Substitutions in a minibinder against a Mytilus globin

The target is a globin domain-containing protein from Mytilus: MTDGLILMTEDTRIRVKKVWKKFSNKQEDMYELGIAMFEQLFKRKPETKKLFSFDENNPDRWRMVKSHIRLLFDMIGEAVGSLDDQASMTPVLENLGNRHFHYGVKQDFYLVFGECLIHAVEEALGDSFTDKDKDAFMTLYHWVGGCIVKGIAMESYK

The starting design is a 63-residue minibinder: MSEEDKEKLRKLFYKFSDEYLEEYDKELEEAREKGDPELVREIILVFEFIYWIFVMLFALALQ

This is the structural model for those sequences.
């Protein structure tokens, strides 16, 4: 059991899966969401551009970001698919966090990433993304992002 | 490195990226058809590791 228990109600799981399904059926919808997320990230944290080979002067500047969007969102999809078996998925997410420490991803990016993701979902869904849906997605992010932050912290060894 | 050389290298990296994603899609689909979630997650982790190595090499090569 983790020190911080992330409990998900059945309602939360249903809402998360419903929202995620709107983006997971077509790669184009996932790319649109990811690009919106990374545009906000690059605006708020310009130093992250180097991590993703994003050069504003390159007409193909999104190419490498799109590859990462595929991997990132496929892992989120695995987490969504494991909402009723978090114990099996948590070590995977913590391992991902261990790896991100070595890629230069810092703990303080956690909140910014979450805000960027939620903002992107709100823009895409508009009024159909209710306050309850937002709360559910925030709970998903606290689990997934929390595991990643824990993995980064454990690897940093202070 | 000349701008001409940099453009050739950039095209090579983009071709690698396309082929990389094709292999990723194939491996992931096969694992999902088997109903093996541990293999699915392992494939994502391996390809994510390869991605970060590739991005670092790409950035170094184009300096």
């Amino acid at each position: 059991m983790t020190d911080g228990l992330i409990l998900m109600t059945e309602d939360t799981r249903i809402r998360v899966k419903k929202v995620w399904k709107k983006f997971s059926n077509k790669q184009e919808d996932m790319y649109e969401l990811g690009i919106a997320m990374f545009e906000q990230l690059f605006k708020r944290k310009p130093e992250t551009k180097k991590l993703f080979s994003f050069d504003e002067n390159n007409p193909d500047r999104w190419r490498m970001v799109k590859s990462h969007i595929r991997l990132l969102f496929d892992m989120i999809g695995e987490a969504v698919g494991s909402l009723d078996d978090q114990a099996s998925m948590t070590p995977v997410l913590e391992n991902l966090g261990n790896r991100h420490f070595h890629y230069g991803v810092k703990q303080d990016f956690y909140l910014v990433f979450g805000e960027c993701l939620i903002h992107a979902v709100e823009e895409a869904l508009g009024d159909s993304f209710t306050d309850k849906d937002k709360d559910a997605f925030m709970t998903l992010y606290h689990w997934v992002g929390g595991c990643i932050v824990k993995g980064i912290a454990m690897e940093s060894y202070k | 490195m000349s701008e001409e050389d940099k453009e050739k290298l950039r095209k090579l990296f983009y071709k690698f990226s396309d082929e990389y994603l094709e292999e990723y899609d194939k491996e992931l689909e096969e694992a999902r058809e088997k109903g093996d979630p541990e293999l699915v997650r392992e494939i994502i982790l391996v390809f994510e590791f390869i991605y970060w190595i590739f991005v670092m090499l790409f950035a170094l090569a184009l300096q």

Two binder helices lie against a largely helical site. There the target presents nonpolar residues such as Met64, Leu71, Met75 and Leu96 among charged ones such as Arg63, Arg70, Asp74, Glu78 and Arg99. Every structure and outcome here comes from computation, with no assay behind it. Each step is compared with the reference, the best design so far.

What does V40L+V55I do, given that binder Val40 rests on target Glu78 and binder Val55 grazes target Leu51, Ser53 and Met64? The pair is predicted to bind far worse, and the model cannot place the binder reliably. The extra bulk may crowd the interface, but neither substitution can be blamed individually.

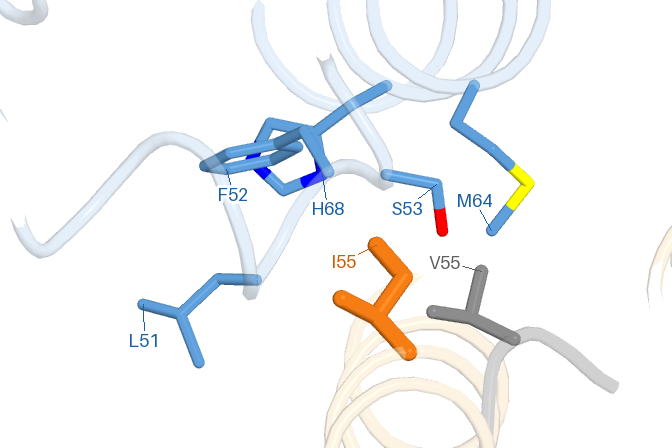
V55I, with the old side chain gray, the new one orange, and target residues including Leu51, Ser53 and Met64 blue. Only one of the repeated predictions is pictured each time, with dashes for its possible hydrogen bonds; the text counts only contacts that most of the models share.

Binder Arg41 forms a salt bridge with target Glu78, hydrogen-bonds to Ser82 and lies against Met89 and Val92. What happens with R41L? By the model, the design is far less likely to bind. No dependable pose emerges, possibly because this version of the binder relies on polar links that leucine cannot make.

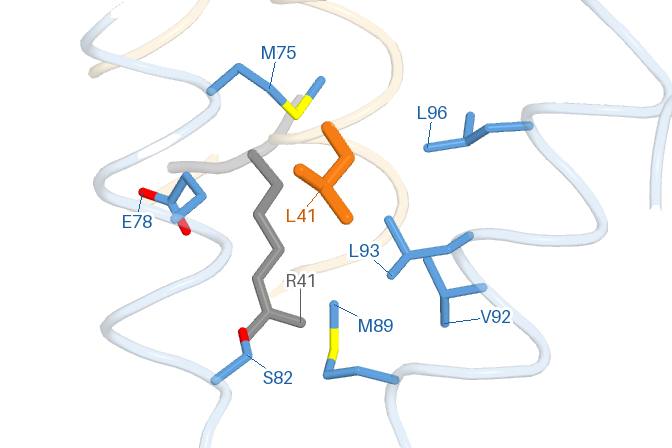
R41L with target Glu78, Ser82, Met89 and Val92.

How does E38K+F49Y fare, when binder Glu38 has no lasting target contact and Phe49 only brushes target Arg99 and Tyr103? It is predicted to bind better and becomes the reference, carrying both substitutions forward. Neither new residue adds a contact, but binder Glu48 trades a hydrogen bond to target His100 for a salt bridge with Arg99. Binder Arg41 and Leu45 also reach target Ser88 and Val92, respectively, so the benefit may be indirect.

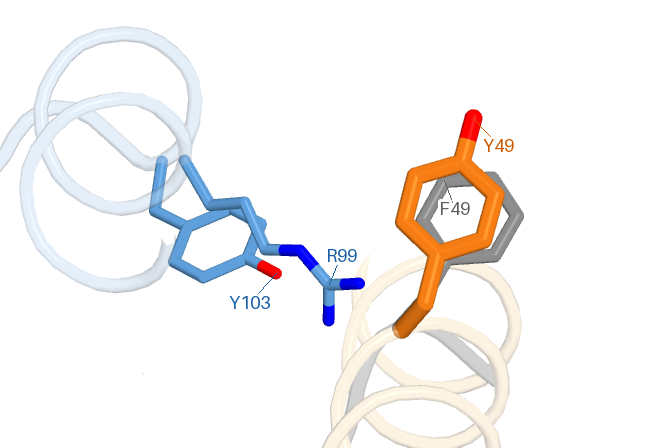
F49Y beside target Arg99 and Tyr103.

Binder Val40 and Arg41 both touch target Glu78, and the arginine hydrogen-bonds to Ser82 and Ser88. What follows from V40R+R41K? The pair is computed to be strongly unfavorable. Both new residues form salt bridges with Glu78, while binder Arg32 loses its own and the serine bonds vanish. The positive charges may be competing for one partner.

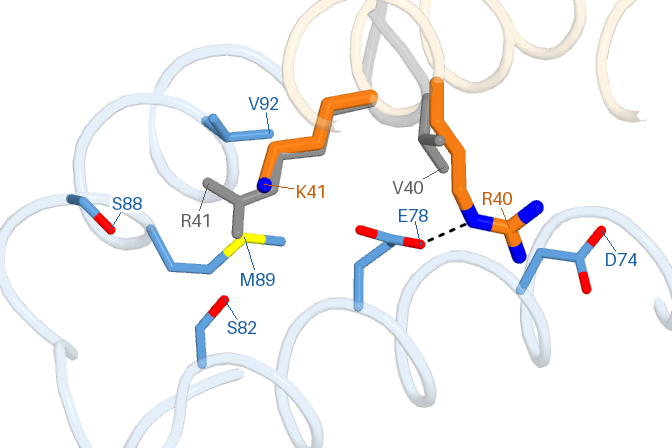
V40R+R41K near target Glu78, Ser82 and Ser88.

What does E48Q do where binder Glu48 pairs with target Arg99, touches Leu96 and hydrogen-bonds to Tyr103? It is predicted to destabilize the complex greatly, leaving no trustworthy pose. Glutamine is similar in size but neutral, which suggests that the negative charge matters.

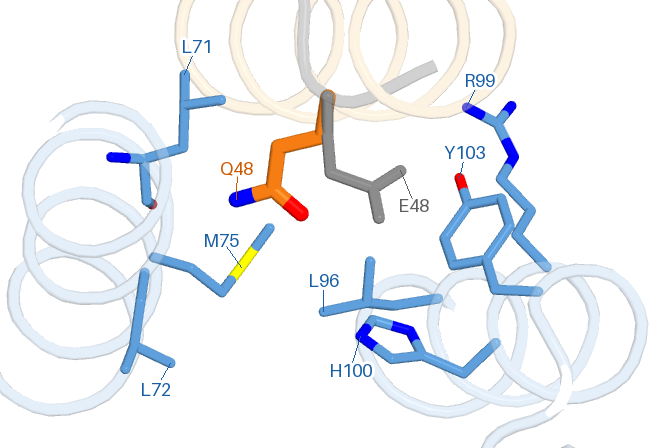
E48Q among target Leu96, Arg99, His100 and Tyr103.

Binder Trp52 nestles against target Leu51, Phe52, His68 and Tyr103, and binder Phe58 against target Met64. How does W52Y+F58Y compare? Predicted binding is about the same, and the reference stays. Binder Tyr52 keeps only target Tyr103, while Tyr58 shifts to target Ser53. The contacts do not explain why the lost packing costs so little.

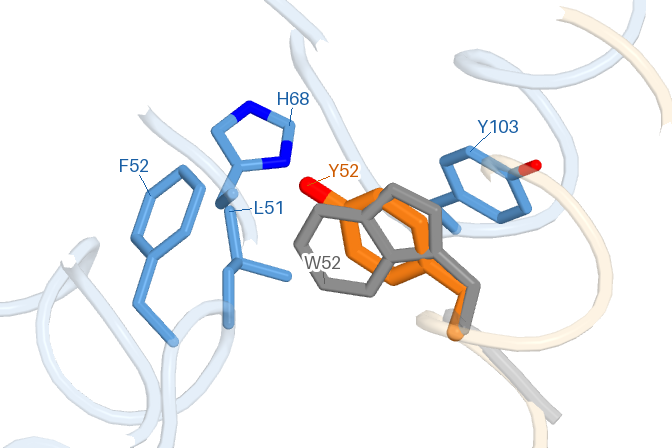
W52Y with target Leu51, Phe52, His68 and Tyr103.

What comes of L45W+W52M, which replaces that same tryptophan along with binder Leu45, a neighbor of target Met75, Val92, Leu96 and Arg99? The model makes binding far less likely. Trp45 meets target Asn95 and Arg99 but none of the three nonpolar residues, and Met52 lets go of target Leu51 and Phe52. Poorer hydrophobic packing at either position could be responsible.

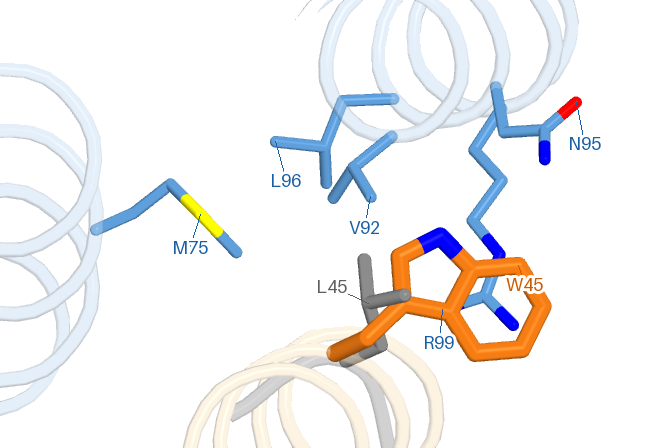
L45W near target Met75, Val92, Asn95, Leu96 and Arg99.

Binder Pro37 only skims target Glu78. What is the effect of P37H? It is computed to be roughly neutral and is not kept. The histidine hydrogen-bonds to Glu78, but losses elsewhere, including the salt bridge from binder Arg32, may offset that gain.

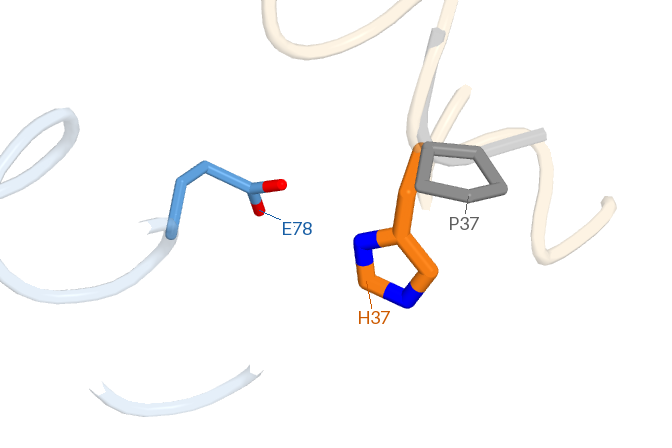
P37H beside target Glu78.

How does Y24H fare, where binder Tyr24 lies on target Leu71 and Asp74 and hydrogen-bonds to the latter? The design is predicted to bind far worse, and its placement becomes uncertain. The shorter, more polar histidine probably cannot both cover the leucine and reach the aspartate.

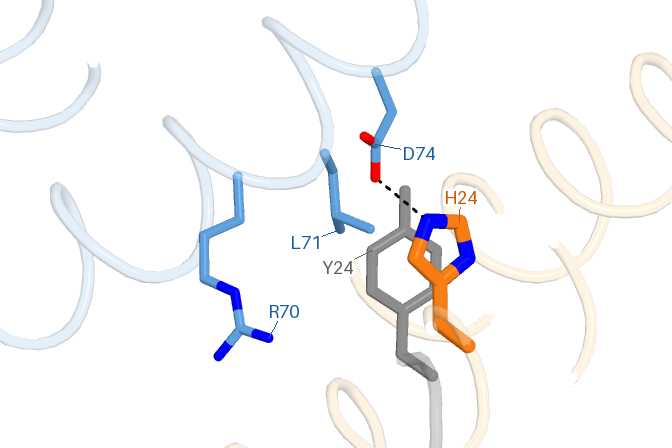
Y24H with target Arg70, Leu71 and Asp74.

Binder Ser17 hydrogen-bonds to target Ser67. What does S17D change? It is predicted to stabilize the complex and joins E38K+F49Y in the reference. Asp17 keeps the bond, binder Tyr20 and Leu21 gain contact with target Ser67 and Lys66, respectively, and binder Tyr51 loses its packing against target Met64. A negative charge plausibly suits the neighborhood of target Arg63 and Lys66, although no new salt bridge appears.

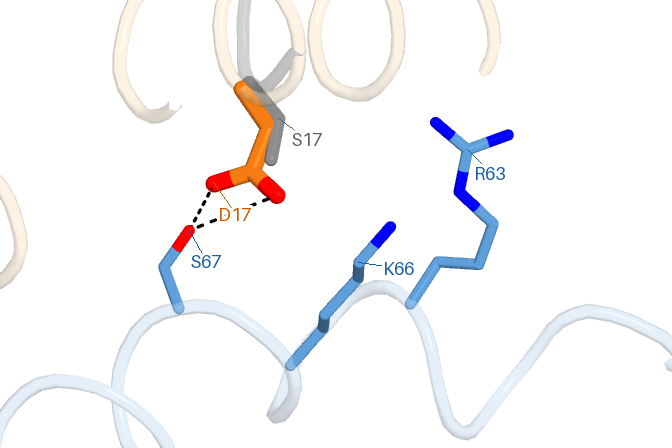
S17D near target Arg63, Lys66 and Ser67.

What happens with Y49S, given that binder Tyr49 makes only glancing contact with target Arg99 and Tyr103? This step is computed to be unfavorable. Serine hydrogen-bonds to both residues, yet binder Glu48 loses its salt bridge to Arg99 and binder Leu45 its backbone bond to it. The new bonds seem to displace more useful ones.

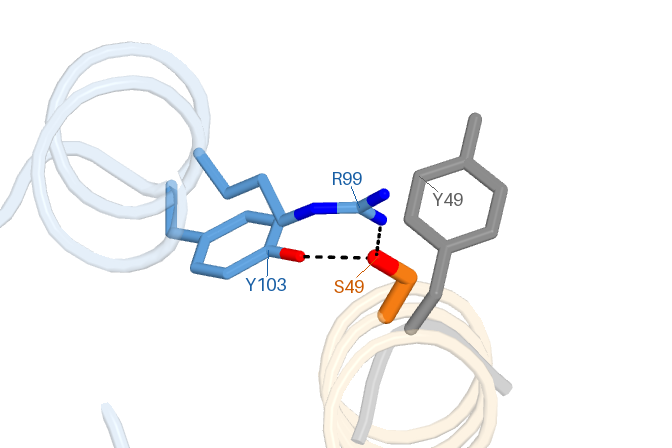
Y49S beside target Arg99 and Tyr103.

Binder Tyr14 hydrogen-bonds to target Asn58 and lies along Asp60 and Arg63, while binder Trp52 meets target Leu51, Phe52, His68 and Tyr103. What does Y14N+W52Y do? It is predicted to destabilize the complex severely. Asn14 bonds to target Asp60 and Arg63, Tyr52 retains only target Tyr103, and binder Tyr51 loses its bond to the backbone of target Met64. Shrinking an aromatic residue on each helix may loosen both.

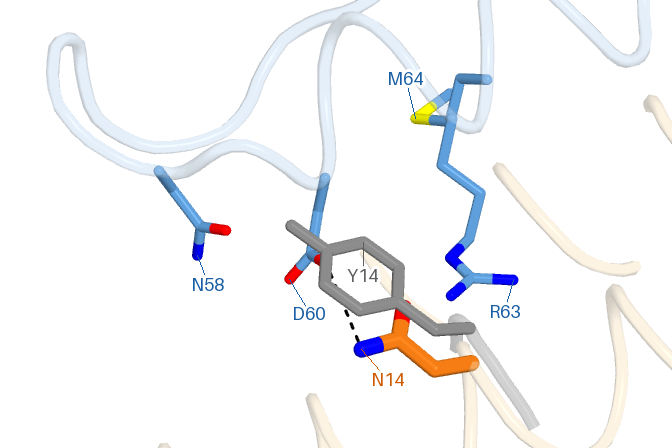
Y14N with target Asn58, Asp60, Arg63 and Met64.

What about P37H+W52Y, which replaces binder Pro37 at the fringe of target Glu78, and Trp52 with its four target neighbors? The pair is far less likely to bind, by the model. His37 bonds to Glu78, Tyr52 again touches only target Tyr103, and binder Tyr14 loses its bonds to target Asn58 and Arg63. Reduced packing may contribute, but this step cannot separate the two substitutions.

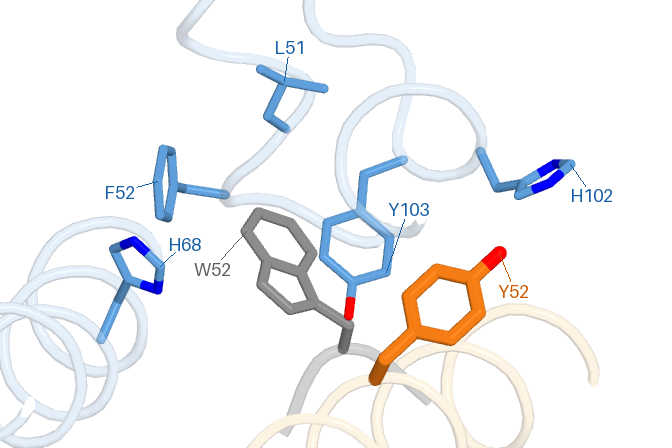
W52Y among target Leu51, Phe52, His68 and Tyr103.

Binder Arg10 forms a salt bridge with target Asp55, and binder Leu45 sits among target Met75, Val92, Leu96 and Arg99. How does R10H+L45A turn out? It is predicted to bind much worse. His10 merely brushes target Asn58, Ala45 keeps just its backbone bond to Arg99, and binder Glu48 loses its salt bridge. Lost charge pairs and an underfilled hydrophobic patch are both plausible causes.

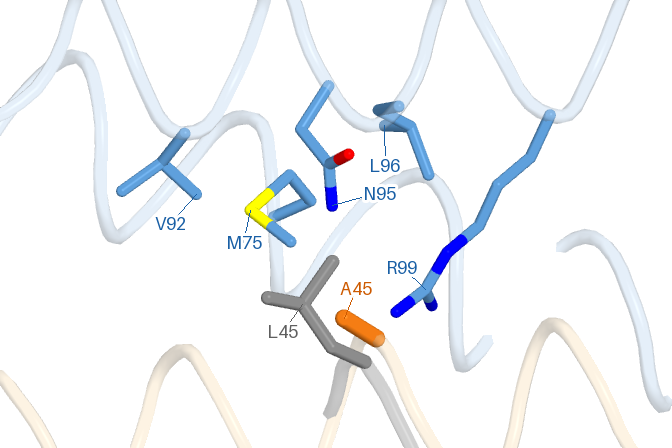
L45A near target Met75, Val92, Leu96 and Arg99.

What does F58Y do alone, with binder Phe58 now resting on target Ser53 and Met64? The substitution is computed to be highly unfavorable. Tyrosine keeps both neighbors, but binder Tyr20, Leu21 and Met56 each lose a target contact. The hydroxyl may shift how the binder sits, though this would depend on context, since F58Y is tolerated alongside W52Y in an earlier reference.

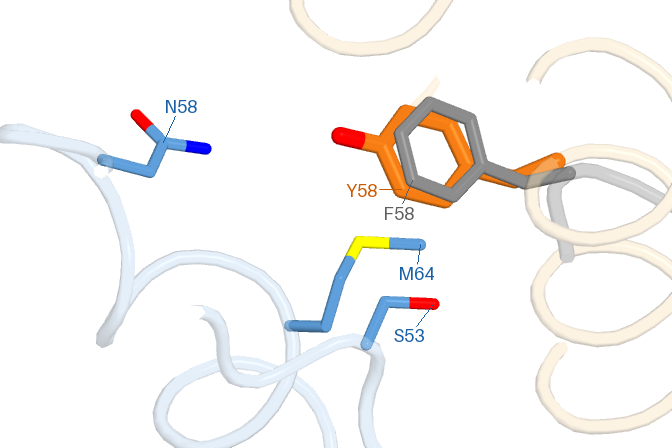
F58Y with target Ser53, Asn58 and Met64.

And how does Y14N fare by itself, removing the binder ring that meets target Asn58, Asp60 and Arg63? It is predicted to bind worse. Asn14 bonds to Asp60 and Arg63 but misses Asn58, and the packing gained with S17D disappears, so the ring's reach probably helps. The larger loss with Y14N+W52Y suggests that W52Y adds a cost in that pair.

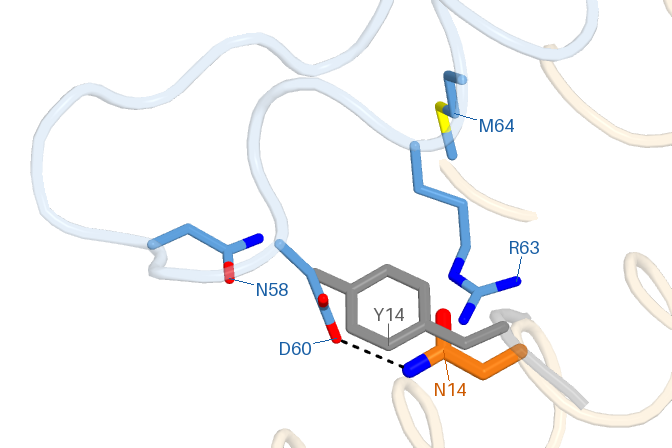
Y14N beside target Asn58, Asp60 and Arg63.

In the current reference, binder Arg41 pairs with target Glu78, touches Met89 and bonds to Ser82 and Ser88. What does R41L do here? Predicted binding is essentially unchanged, and the reference keeps arginine. Leucine lies against target Met75, Glu78, Met89 and Val92, perhaps replacing polar bonds with packing. Given its heavy cost in the starting design, the substitutions kept since then appear to reduce reliance on Arg41.

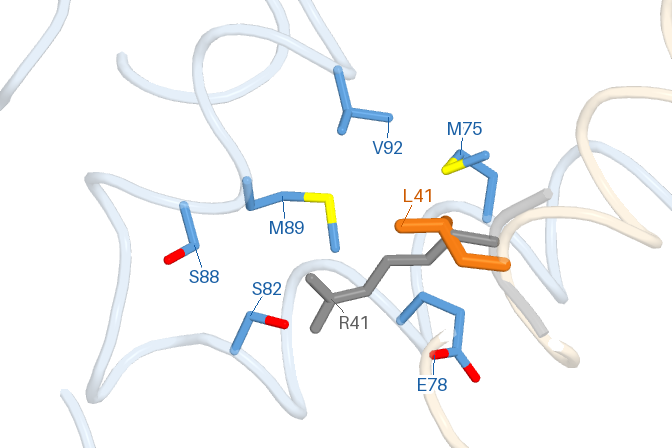
R41L among target Met75, Glu78, Met89 and Val92.

How does this reference respond to P37H alone, with binder Pro37 still hardly reaching target Glu78? The model finds it far less likely to bind. His37 touches and bonds to Glu78, while binder Arg32 loses its salt bridge and the packing gained with S17D goes. The reference before S17D has no such packing to lose, which may explain its tolerance. P37H alone could thus account for the result of P37H+W52Y.

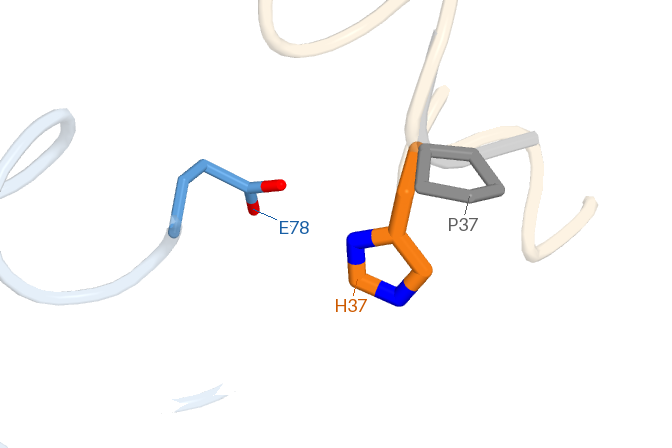
P37H with target Glu78.

The best design overall carries S17D+E38K+F49Y and is predicted to bind far better than the start, with a confidently modelled interface: MSEEDKEKLRKLFYKFDDEYLEEYDKELEEAREKGDPKLVREIILVFEYIYWIFVMLFALALQ

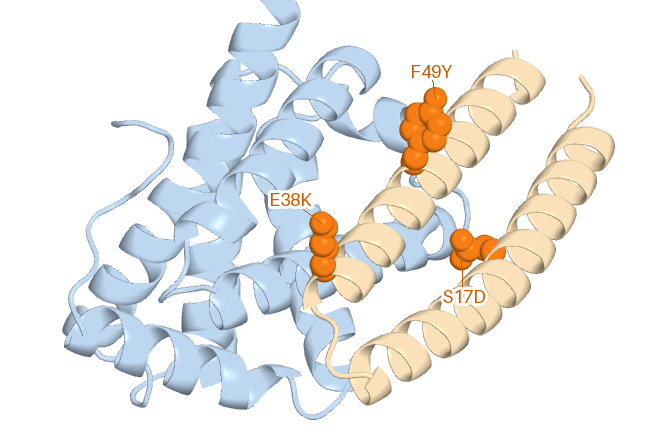
The final complex, with the target pale blue, the binder pale orange and the side chains changed by S17D+E38K+F49Y as orange spheres.

On the binder's first helix, the predictions favor tyrosine at 14 against target Asn58 and Arg63, aspartate at 17 by target Ser67, and tyrosine at 24 across target Leu71 and Asp74. On the second, they favor a negative charge at 48 facing target Arg99, and tyrosine over serine at 49. Leucine at 45, on target Met75, Val92 and Leu96, and tryptophan at 52, among the target's aromatic rings, also look preferable, though that evidence comes from paired substitutions. In the final design, position 58 prefers phenylalanine to tyrosine, while 41 accepts arginine or leucine.

The predictions argue against crowding more polar partners around target Glu78, neutralizing binder Glu48, or trading aromatic side chains for small hydrogen-bonding ones. They also favor rechecking each substitution whenever the reference changes, since one that is harmless in one design can be costly in the next.